The target is a Rieske domain-containing protein.

Target sequence: MMPEWLDVGAETDIPLRGARTVKVAGGEEIALFRTGAGTVYALVNACPHKAGPLSQGIVHGDSVTCPLHNWVISLATGEAQGADKGCTPTIPLRVASGRVLICRQSTLGLAA

Starting nanobody, numbered sequentially along the chain: EVQLVESGGGVVQPGGSLRLSCAASGFKIDRHPLYWYRQAAGIERELIARIWSSRGPAYVDSVKGRFTISRDNSENTMYLQMNSLRAEDTGLYYCAKPDKETHPPGPEFIWGQGTLVTVSS

Structure prediction before any mutation:
């Protein structure tokens, strides 16, 4: 089964050192981040600590600081800084011709 | 050493049920998202379910309403209850944990050995 790549907008629609959110039909909310260096990452839009909205955090380097309790989350791995704190799920992503593509098969929906 | 061991697979008729287990060691299962994947012959592994403490369980559309992921933190074990099984659910079922040393461009996982589920008359 070939992965289905979903176009979720232009790379430039994501603010530098910022984020925007997307929600695929039937899926959970995903945060798209763009670092100061222009690297784009996709994560489930929830901190591993009490689900704070990562899209509202402070992006610095390849990390985001969650707005609720200041946990620092790696955008590349989803891991929280600090021993054994946990991680946020990441979504496979490509940038092609200025467009951000995420793997539809890696998006999930919450149980009804 | 982080290890995942699946069990509970078997042969079942269509419409039947199975409960898979994923026994984890070397980490606490309540600290990380955990996943179930399946692989039919000749096809890439397919993500089907995730359990994660910050959000409720999540599923791919093809199993929603039929499969239930759960965990028992005291036994450090994740489960997949599979109901209303269909022939297309046949495959090797794996549990997976994200690797702390993930390398771009996407997540890398630590996998179990898999447990075989066969749905046939």
């Amino acid at each position: 089964m070939m992965p289905e790549w979903l176009d979720v907008g232009a790379e430039t629609d994501i603010p530098l050192r910022g984020a925007r959110t997307v929600k695929v039909a039937g899926g959970e909310e995903i945060a798209l981040f763009r670092t100061g260096a222009g690297t784009v990452y996709a994560l489930v839009n929830a901190c591993p600590h009490k689900a704070g909205p990562l899209s509202q955090g402070i992006v610095h380097g390849d990390s985001v600081t969650c707005p609720l309790h200041n946990w620092v989350i790696s955008l590349a791995t989803g891991e929280a800084q600090g021993a054994d704190k946990g991680c946020t799920p990441t979504i496979p992503l490509r940038v092609a011709s200025g467009r951000v593509l995420i793997c539809r098969q890696s998006t999930l929906g919450l149980a009804a | 050493e982080v290890q995942l061991v699946e069990s509970g697979g078997g042969v079942v008729q269509p419409g039947g049920s199975l409960r898979l287990s994923c026994a984890a060691s070397g980490f606490k299962i309540d600290r990380h998202p955990l996943y179930w994947y399946r692989q039919a012959a000749g096809i890439e592994r397919e993500l089907i379910a995730r359990i994660w403490s910050s959000r409720g369980p999540a599923y791919v559309d093809s199993v929603k309403g039929r499969f239930t992921i759960s965990r028992d933190n005291s036994e450090n074990t994740m489960y997949l209850q599979m109901n209303s099984l269909r022939a297309e659910d046949t495959g090797l079922y794996y549990c997976a944990k994200p690797d702390k040393e993930t390398h771009p461009p996407g997540p890398e996982f630590i996998w179990g050995q898999g447990t075989l589920v066969t749905v046939s008359s």

All structures and binding outcomes described here are computed predictions, and none has been measured.

## Round 1: W52N+S54G+P104Q

In the binder's CDR2, W52 lies against target A46–P48 and C87–P89 and hydrogen-bonds to the C87 backbone. Binder S54 bonds to the backbone of target C47 and P48, while P104 in CDR3 has no steady partner. Replacing all three is predicted to impair binding severely, so the starting sequence remains the working design. The variant cannot be placed reliably, plausibly because it gives up both a broad aromatic surface and a hydrogen-bonding hydroxyl.

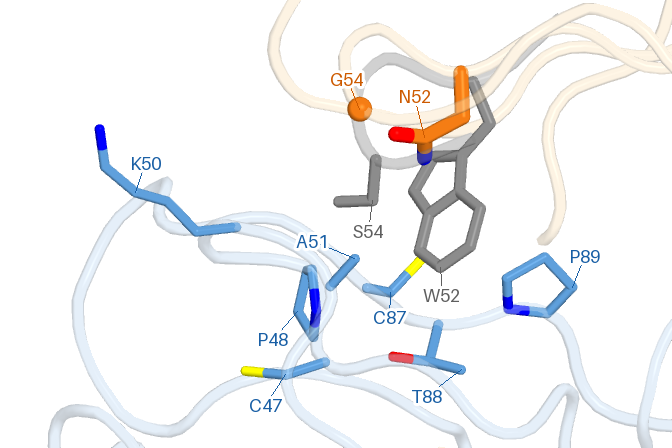
W52N and S54G overlaid on the earlier pose near target C47, P48 and C87, with old side chains gray, new ones orange and target residues blue. Throughout, dashed lines are the polar contacts of just the one model drawn; the text counts only contacts that most of the models share.

## Round 2: R31Y+W52N+R55F+K100P

Alongside W52, three basic binder residues change. R31 in CDR1 forms a salt bridge with target D84, R55 in CDR2 touches target A46 and bonds to the N45 backbone, and K100 in CDR3 meets target E79. Predicted binding is greatly impaired, and the set is dropped. No dependable pose emerges, though removing positive charge opposite two acidic residues may compound the loss of the indole.

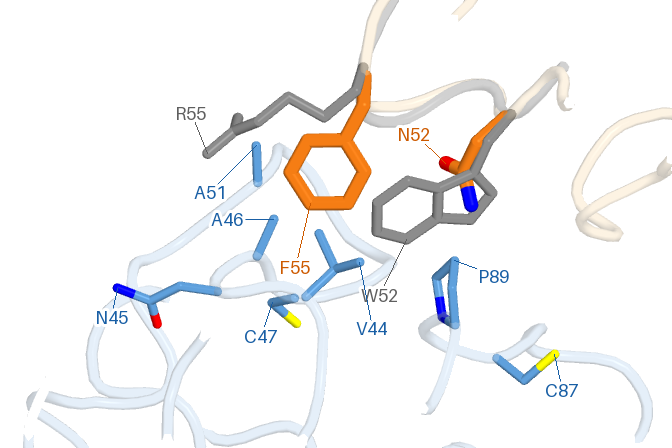
W52N and R55F on the earlier pose, beside target N45, A46 and C87.

## Round 3: W52N+S54G+K100P

The binder's W52 and S54, which share target P48, change together with K100, the neighbor of target E79. The model again predicts a large impairment and offers no trustworthy complex. Since P104 is intact here, the loss in round 1 is unlikely to stem from P104Q alone.

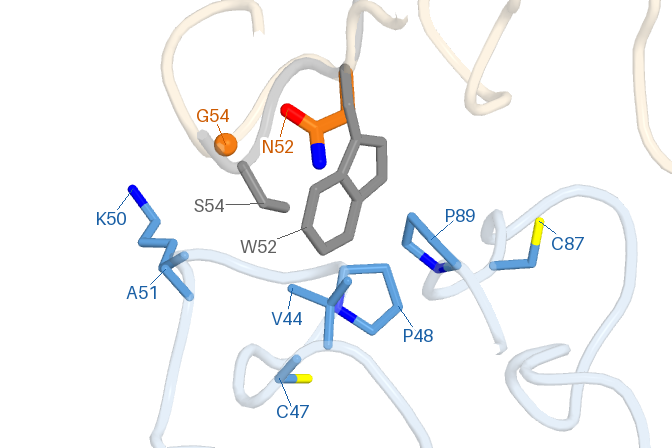
W52N and S54G superimposed on the earlier pose, near target P48, K50 and P89.

## Round 4: R31N+W52K+K100R+P107W

These substitutions reach the binder residues facing target D84 (R31), P48 and P89 (W52), E79 (K100) and P92 (P107, in CDR3). Together they are predicted to impair binding sharply. With no reliable structure, one can only infer that a charged, flexible lysine suits the proline-rich patch less well than a flat ring does.

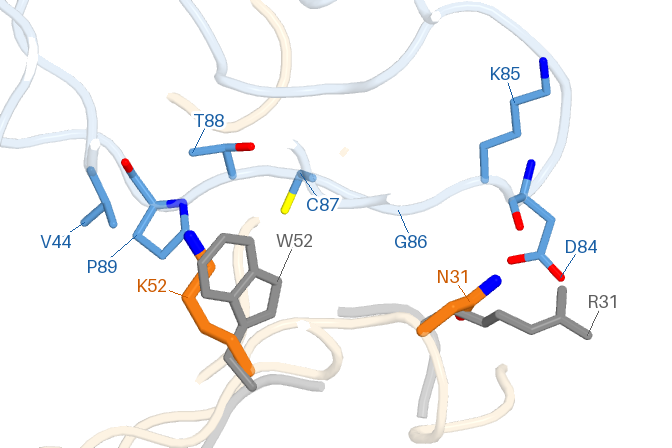
W52K and R31N on the earlier pose, with target D84, C87 and P89.

## Round 5: W52Y+P57E+Y59E

Binder W52 takes a smaller ring against the target prolines, and glutamates replace CDR2 residues P57 and Y59, whose backbones pair with target A111 and G109, respectively. Modelled binding suffers heavily. The variant's placement is uncertain, but the new charges may be unwelcome beside the target's largely nonpolar C-terminal tail.

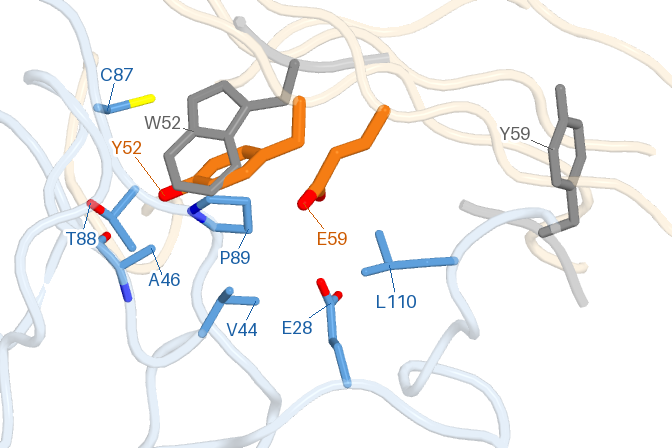
W52Y and Y59E laid onto the earlier pose, near target E28, P89 and L110.

## Round 6: H32Q+D99K+K100Y

Binder H32 in CDR1 grazes target D84 and C87, while in CDR3, D99 brushes target E79 and K100 rests against it. Their replacement is predicted to impair binding strongly. No pose is well supported, and these modest contacts do not explain so large a loss.

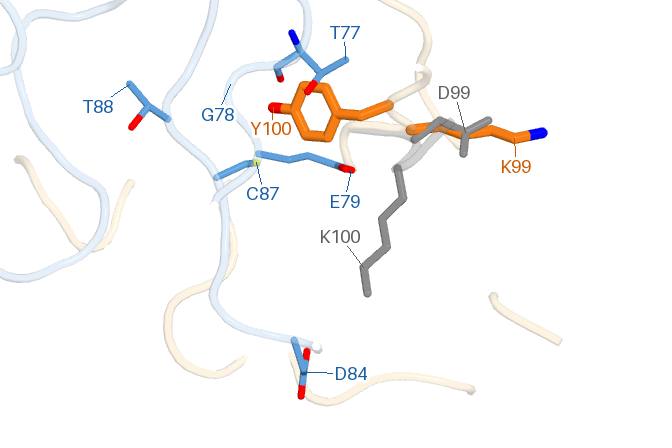
K100Y and D99K on the earlier pose, beside target T77, E79 and D84.

## Round 7: R50D+W52V+Y59V

In CDR2, R50 forms a salt bridge with target E28 and shares target P89 with binder W52, while Y59 lies along the target's tail. The prediction is a severe impairment. Although the new contacts are unresolved, aspartate would be expected to repel E28, and valines offer less surface than the rings they replace.

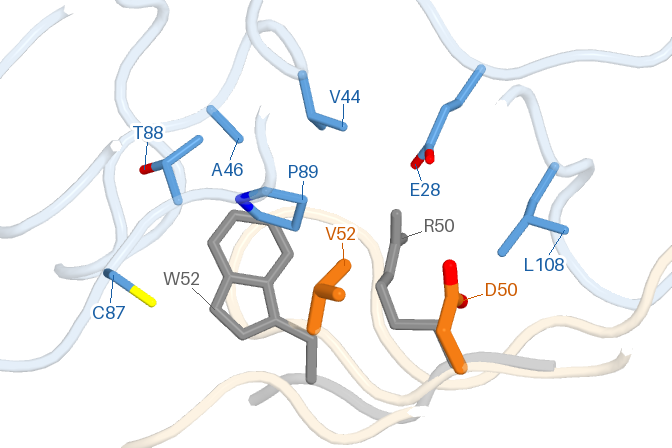
W52V and R50D overlaid on the earlier pose, with target E28, P89 and L108.

## Round 8: W52L+R55V+Y59M

Nonpolar side chains replace binder W52 and R55, both in contact with target A46, and Y59, which touches target A111. This combination is predicted to impair binding greatly. The geometry remains doubtful, but hydrophobicity alone seems not to reproduce the shape and hydrogen bonding of the original loop.

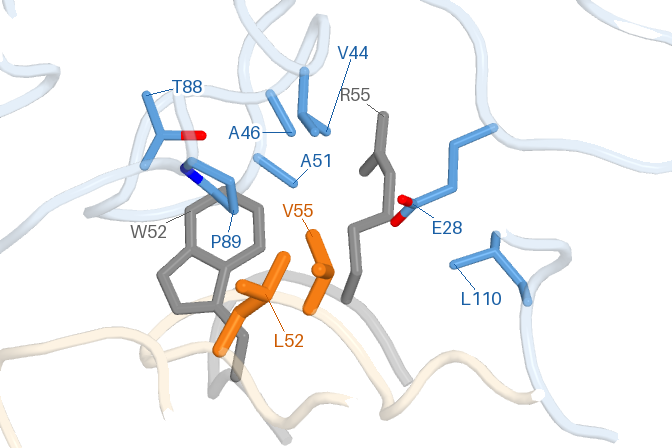
W52L and R55V near target V44, A46 and P89.

## Round 9: S54G+A58Y+K100P

Binder A58 in CDR2 sits against target L108 and L110. It changes along with S54, which bonds to the target's C47–P48 backbone, and K100, next to target E79. Computed binding is much impaired, with no credible pose. Tyrosine may crowd the leucines, although both accompanying substitutions also appear in earlier losses.

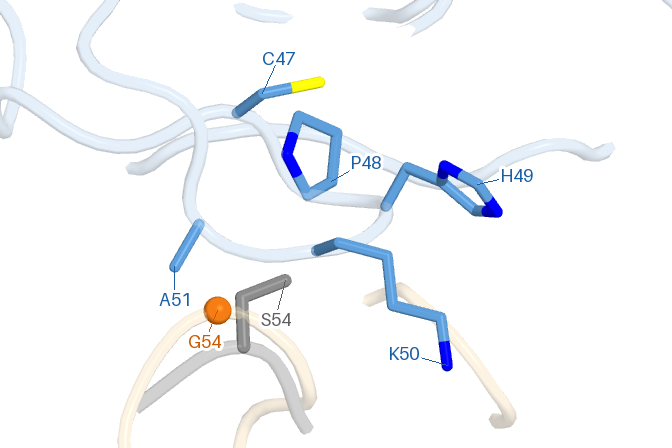
S54G beside target C47, P48 and H49.

## Round 10: Y59H+P98A+E101S

Binder Y59 contacts target G109 and A111. In CDR3, P98 leans on target C87 and E101 has no lasting contact. The three substitutions are predicted to impair binding substantially. The model leaves the complex undetermined, so a loosening of CDR3 without its proline is only one possible cause.

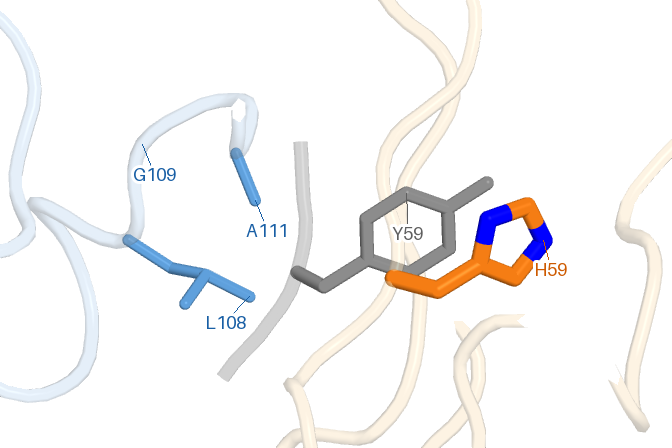
Y59H with target L108, G109 and A111.

## Round 11: R31K+S54T+A58L+T102S

Each binder residue keeps its chemical class: R31 opposite target D84, S54 at target P48, A58 against the tail leucines, and T102 in CDR3 on target T77. Binding is predicted to be impaired, though less drastically than in the preceding rounds. No secure pose results, but side-chain size and shape appear to matter at one or more of these sites.

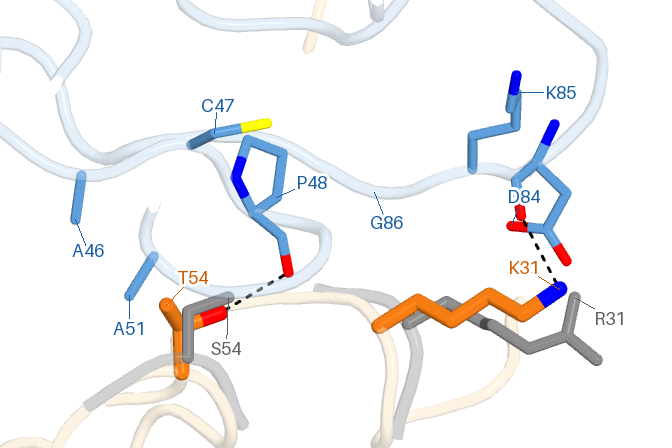
S54T and R31K near target C47, P48 and D84.

## Round 12: W52N+R55F+P107N

The binder's W52 spans target P48 and P89, R55 bonds to the target N45 backbone, and P107 touches target P92. Substituting them impairs predicted binding, and the working design is still the starting sequence. Reduced packing on the target's prolines is a reasonable guess, with no reliable pose to support it.

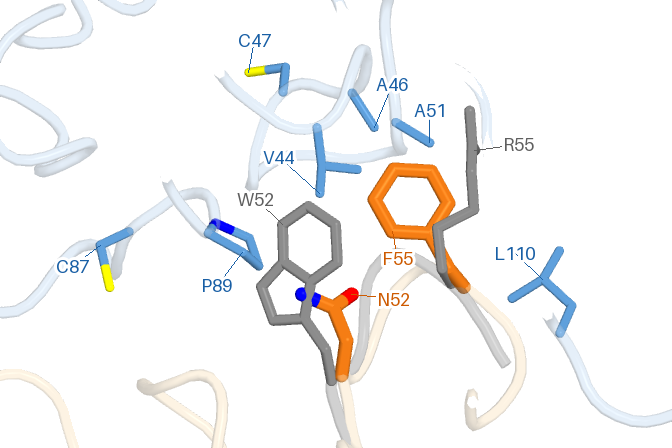
W52N and R55F on the earlier pose, near target A46, C87 and L110.

## Round 13: R31Y+R55I+G56P+P104Q

Binder R31 pairs with target D84, and R55 contacts target N45 and A46. G56 in CDR2 only skims target L110, and P104 has no steady partner. This set is predicted to improve binding, and all four substitutions enter the working design.

In a shifted pose, Y31 lies along target K85, G86 and C87, and I55 meets target P48, K50 and A51. Binder P56 makes no stable contact, while Q104 just reaches target L93. Elsewhere, binder Y37 bonds to the target Q105 backbone, and binder L47 and S53 gain packing on target T107 and P48, respectively. The hydrogen bonds from W52 to target C87 and from S54 to target C47 disappear.

Tyrosine and isoleucine may cover these target loops better than flexible arginines, and proline may stiffen CDR2, but no single substitution can be credited.

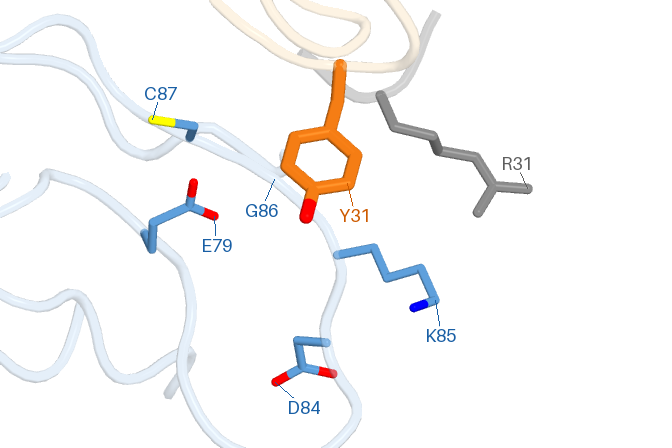
R31Y beside target D84, K85, G86 and C87.

## Round 14: Y31R+R50H+G106R

Binder Y31, lying on target K85–C87, reverts to arginine. R50 bridges to target E28 and touches P89 and L108, while G106 in CDR3 lightly contacts target P3 and W5. A large impairment is predicted, so the working design stands. The variant has no convincing placement, but a shorter, mostly neutral histidine would probably lose the salt bridge.

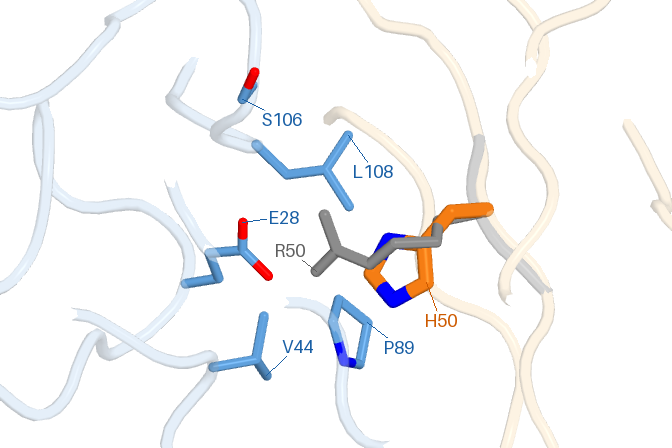
R50H overlaid on the earlier pose, with target E28, P89 and L108.

## Round 15: R50S+S53N+F109W

Binder R50, the partner of target E28, changes along with two other residues. S53 in CDR2 touches target P48 and bonds to the C87 backbone, and F109 in CDR3 rests on target M1. The variant is predicted to impair binding severely and is set aside.

The nanobody adopts a different pose, in which N53 bonds to the backbone of target C47 and P48 but neither S50 nor W109 holds a contact. Loss of the salt bridge is a likely contributor, consistent with rounds 7 and 14.

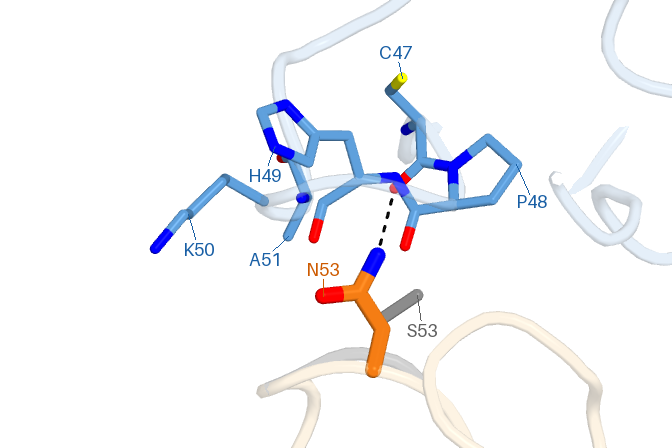
S53N near target C47, P48 and H49, with the old binder laid onto the new pose.

## Round 16: W52N+S53R+P105Y

In the working design, W52 covers target A46, P48, T88 and P89, S53 contacts target P48 and the C87 backbone, and P105 in CDR3 has no regular partner. The substitutions are predicted to improve binding and are carried forward.

The pose shifts, and N52 now supplies a hydrogen bond to the target C87 backbone. R53 lies against target P48 and bonds to the backbones of both P48 and K85, while Y105 merely grazes target P92. Binder S54 gains bonds to the backbone of target P48 and H49, and framework E44 meets target M1. In exchange, binder Y31 loses its packing on target G86 and C87, and Y37 its bond to target Q105.

W52N accompanies losses in four earlier rounds, so its effect probably depends on its neighbors. Here a polar network linking two target loops may compensate for the missing indole, although the individual contributions are not separated.

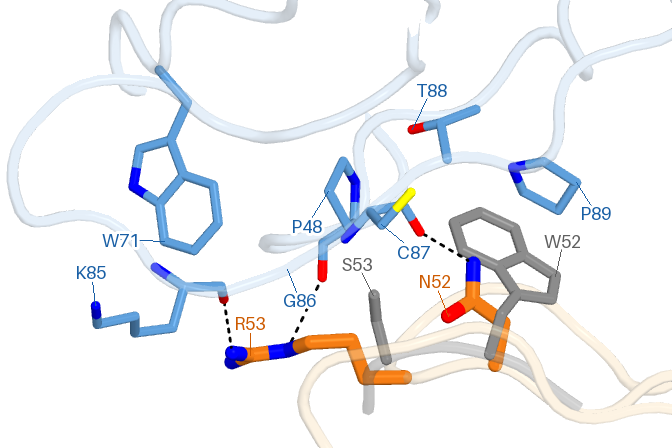
W52N and S53R with target P48, K85, C87 and P89.

## The resulting design and the target's preferences

The best design comes from round 16 and carries R31Y+W52N+S53R+R55I+G56P+P104Q+P105Y. Its predicted binding is greatly improved over the start, and its interface is modelled with confidence.

Final sequence: EVQLVESGGGVVQPGGSLRLSCAASGFKIDYHPLYWYRQAAGIERELIARINRSIPPAYVDSVKGRFTISRDNSENTMYLQMNSLRAEDTGLYYCAKPDKETHQYGPEFIWGQGTLVTVSS

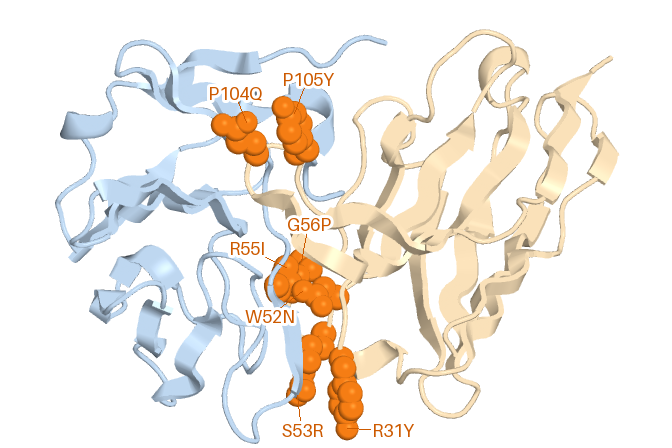
The whole final complex, with the target pale blue, the binder pale orange and side chains that differ from the start as orange spheres.

The predictions favor an interface carried mainly by CDR2. Arginine at binder position 50 pairs with target E28 and lies against P89 and L108. Positions 52–54 suit side chains that can hydrogen-bond to the target backbone at P48, H49, K85 and C87, here asparagine, arginine and serine. In CDR1, tyrosine at 31 and proline at 33 add ring surfaces against target K85, C87 and P89.

Nonpolar side chains are favored alongside this network, with binder I55 on target A46 and binder L47, P56 and A58 against the tail leucines. Binder Y59 pairs its backbone with target G109 and rests on A111. CDR3 contributes polar residues, with E101 hydrogen-bonding to target T90 and Q104 touching target R94.

The predictions disfavor variants that remove the binder's R50, replace S54 or Y59, enlarge A58 or alter K100. Replacing W52 is favored only as asparagine, together with S53R+P105Y on the round 13 background. Because every round changes several residues, these preferences apply most safely to combinations.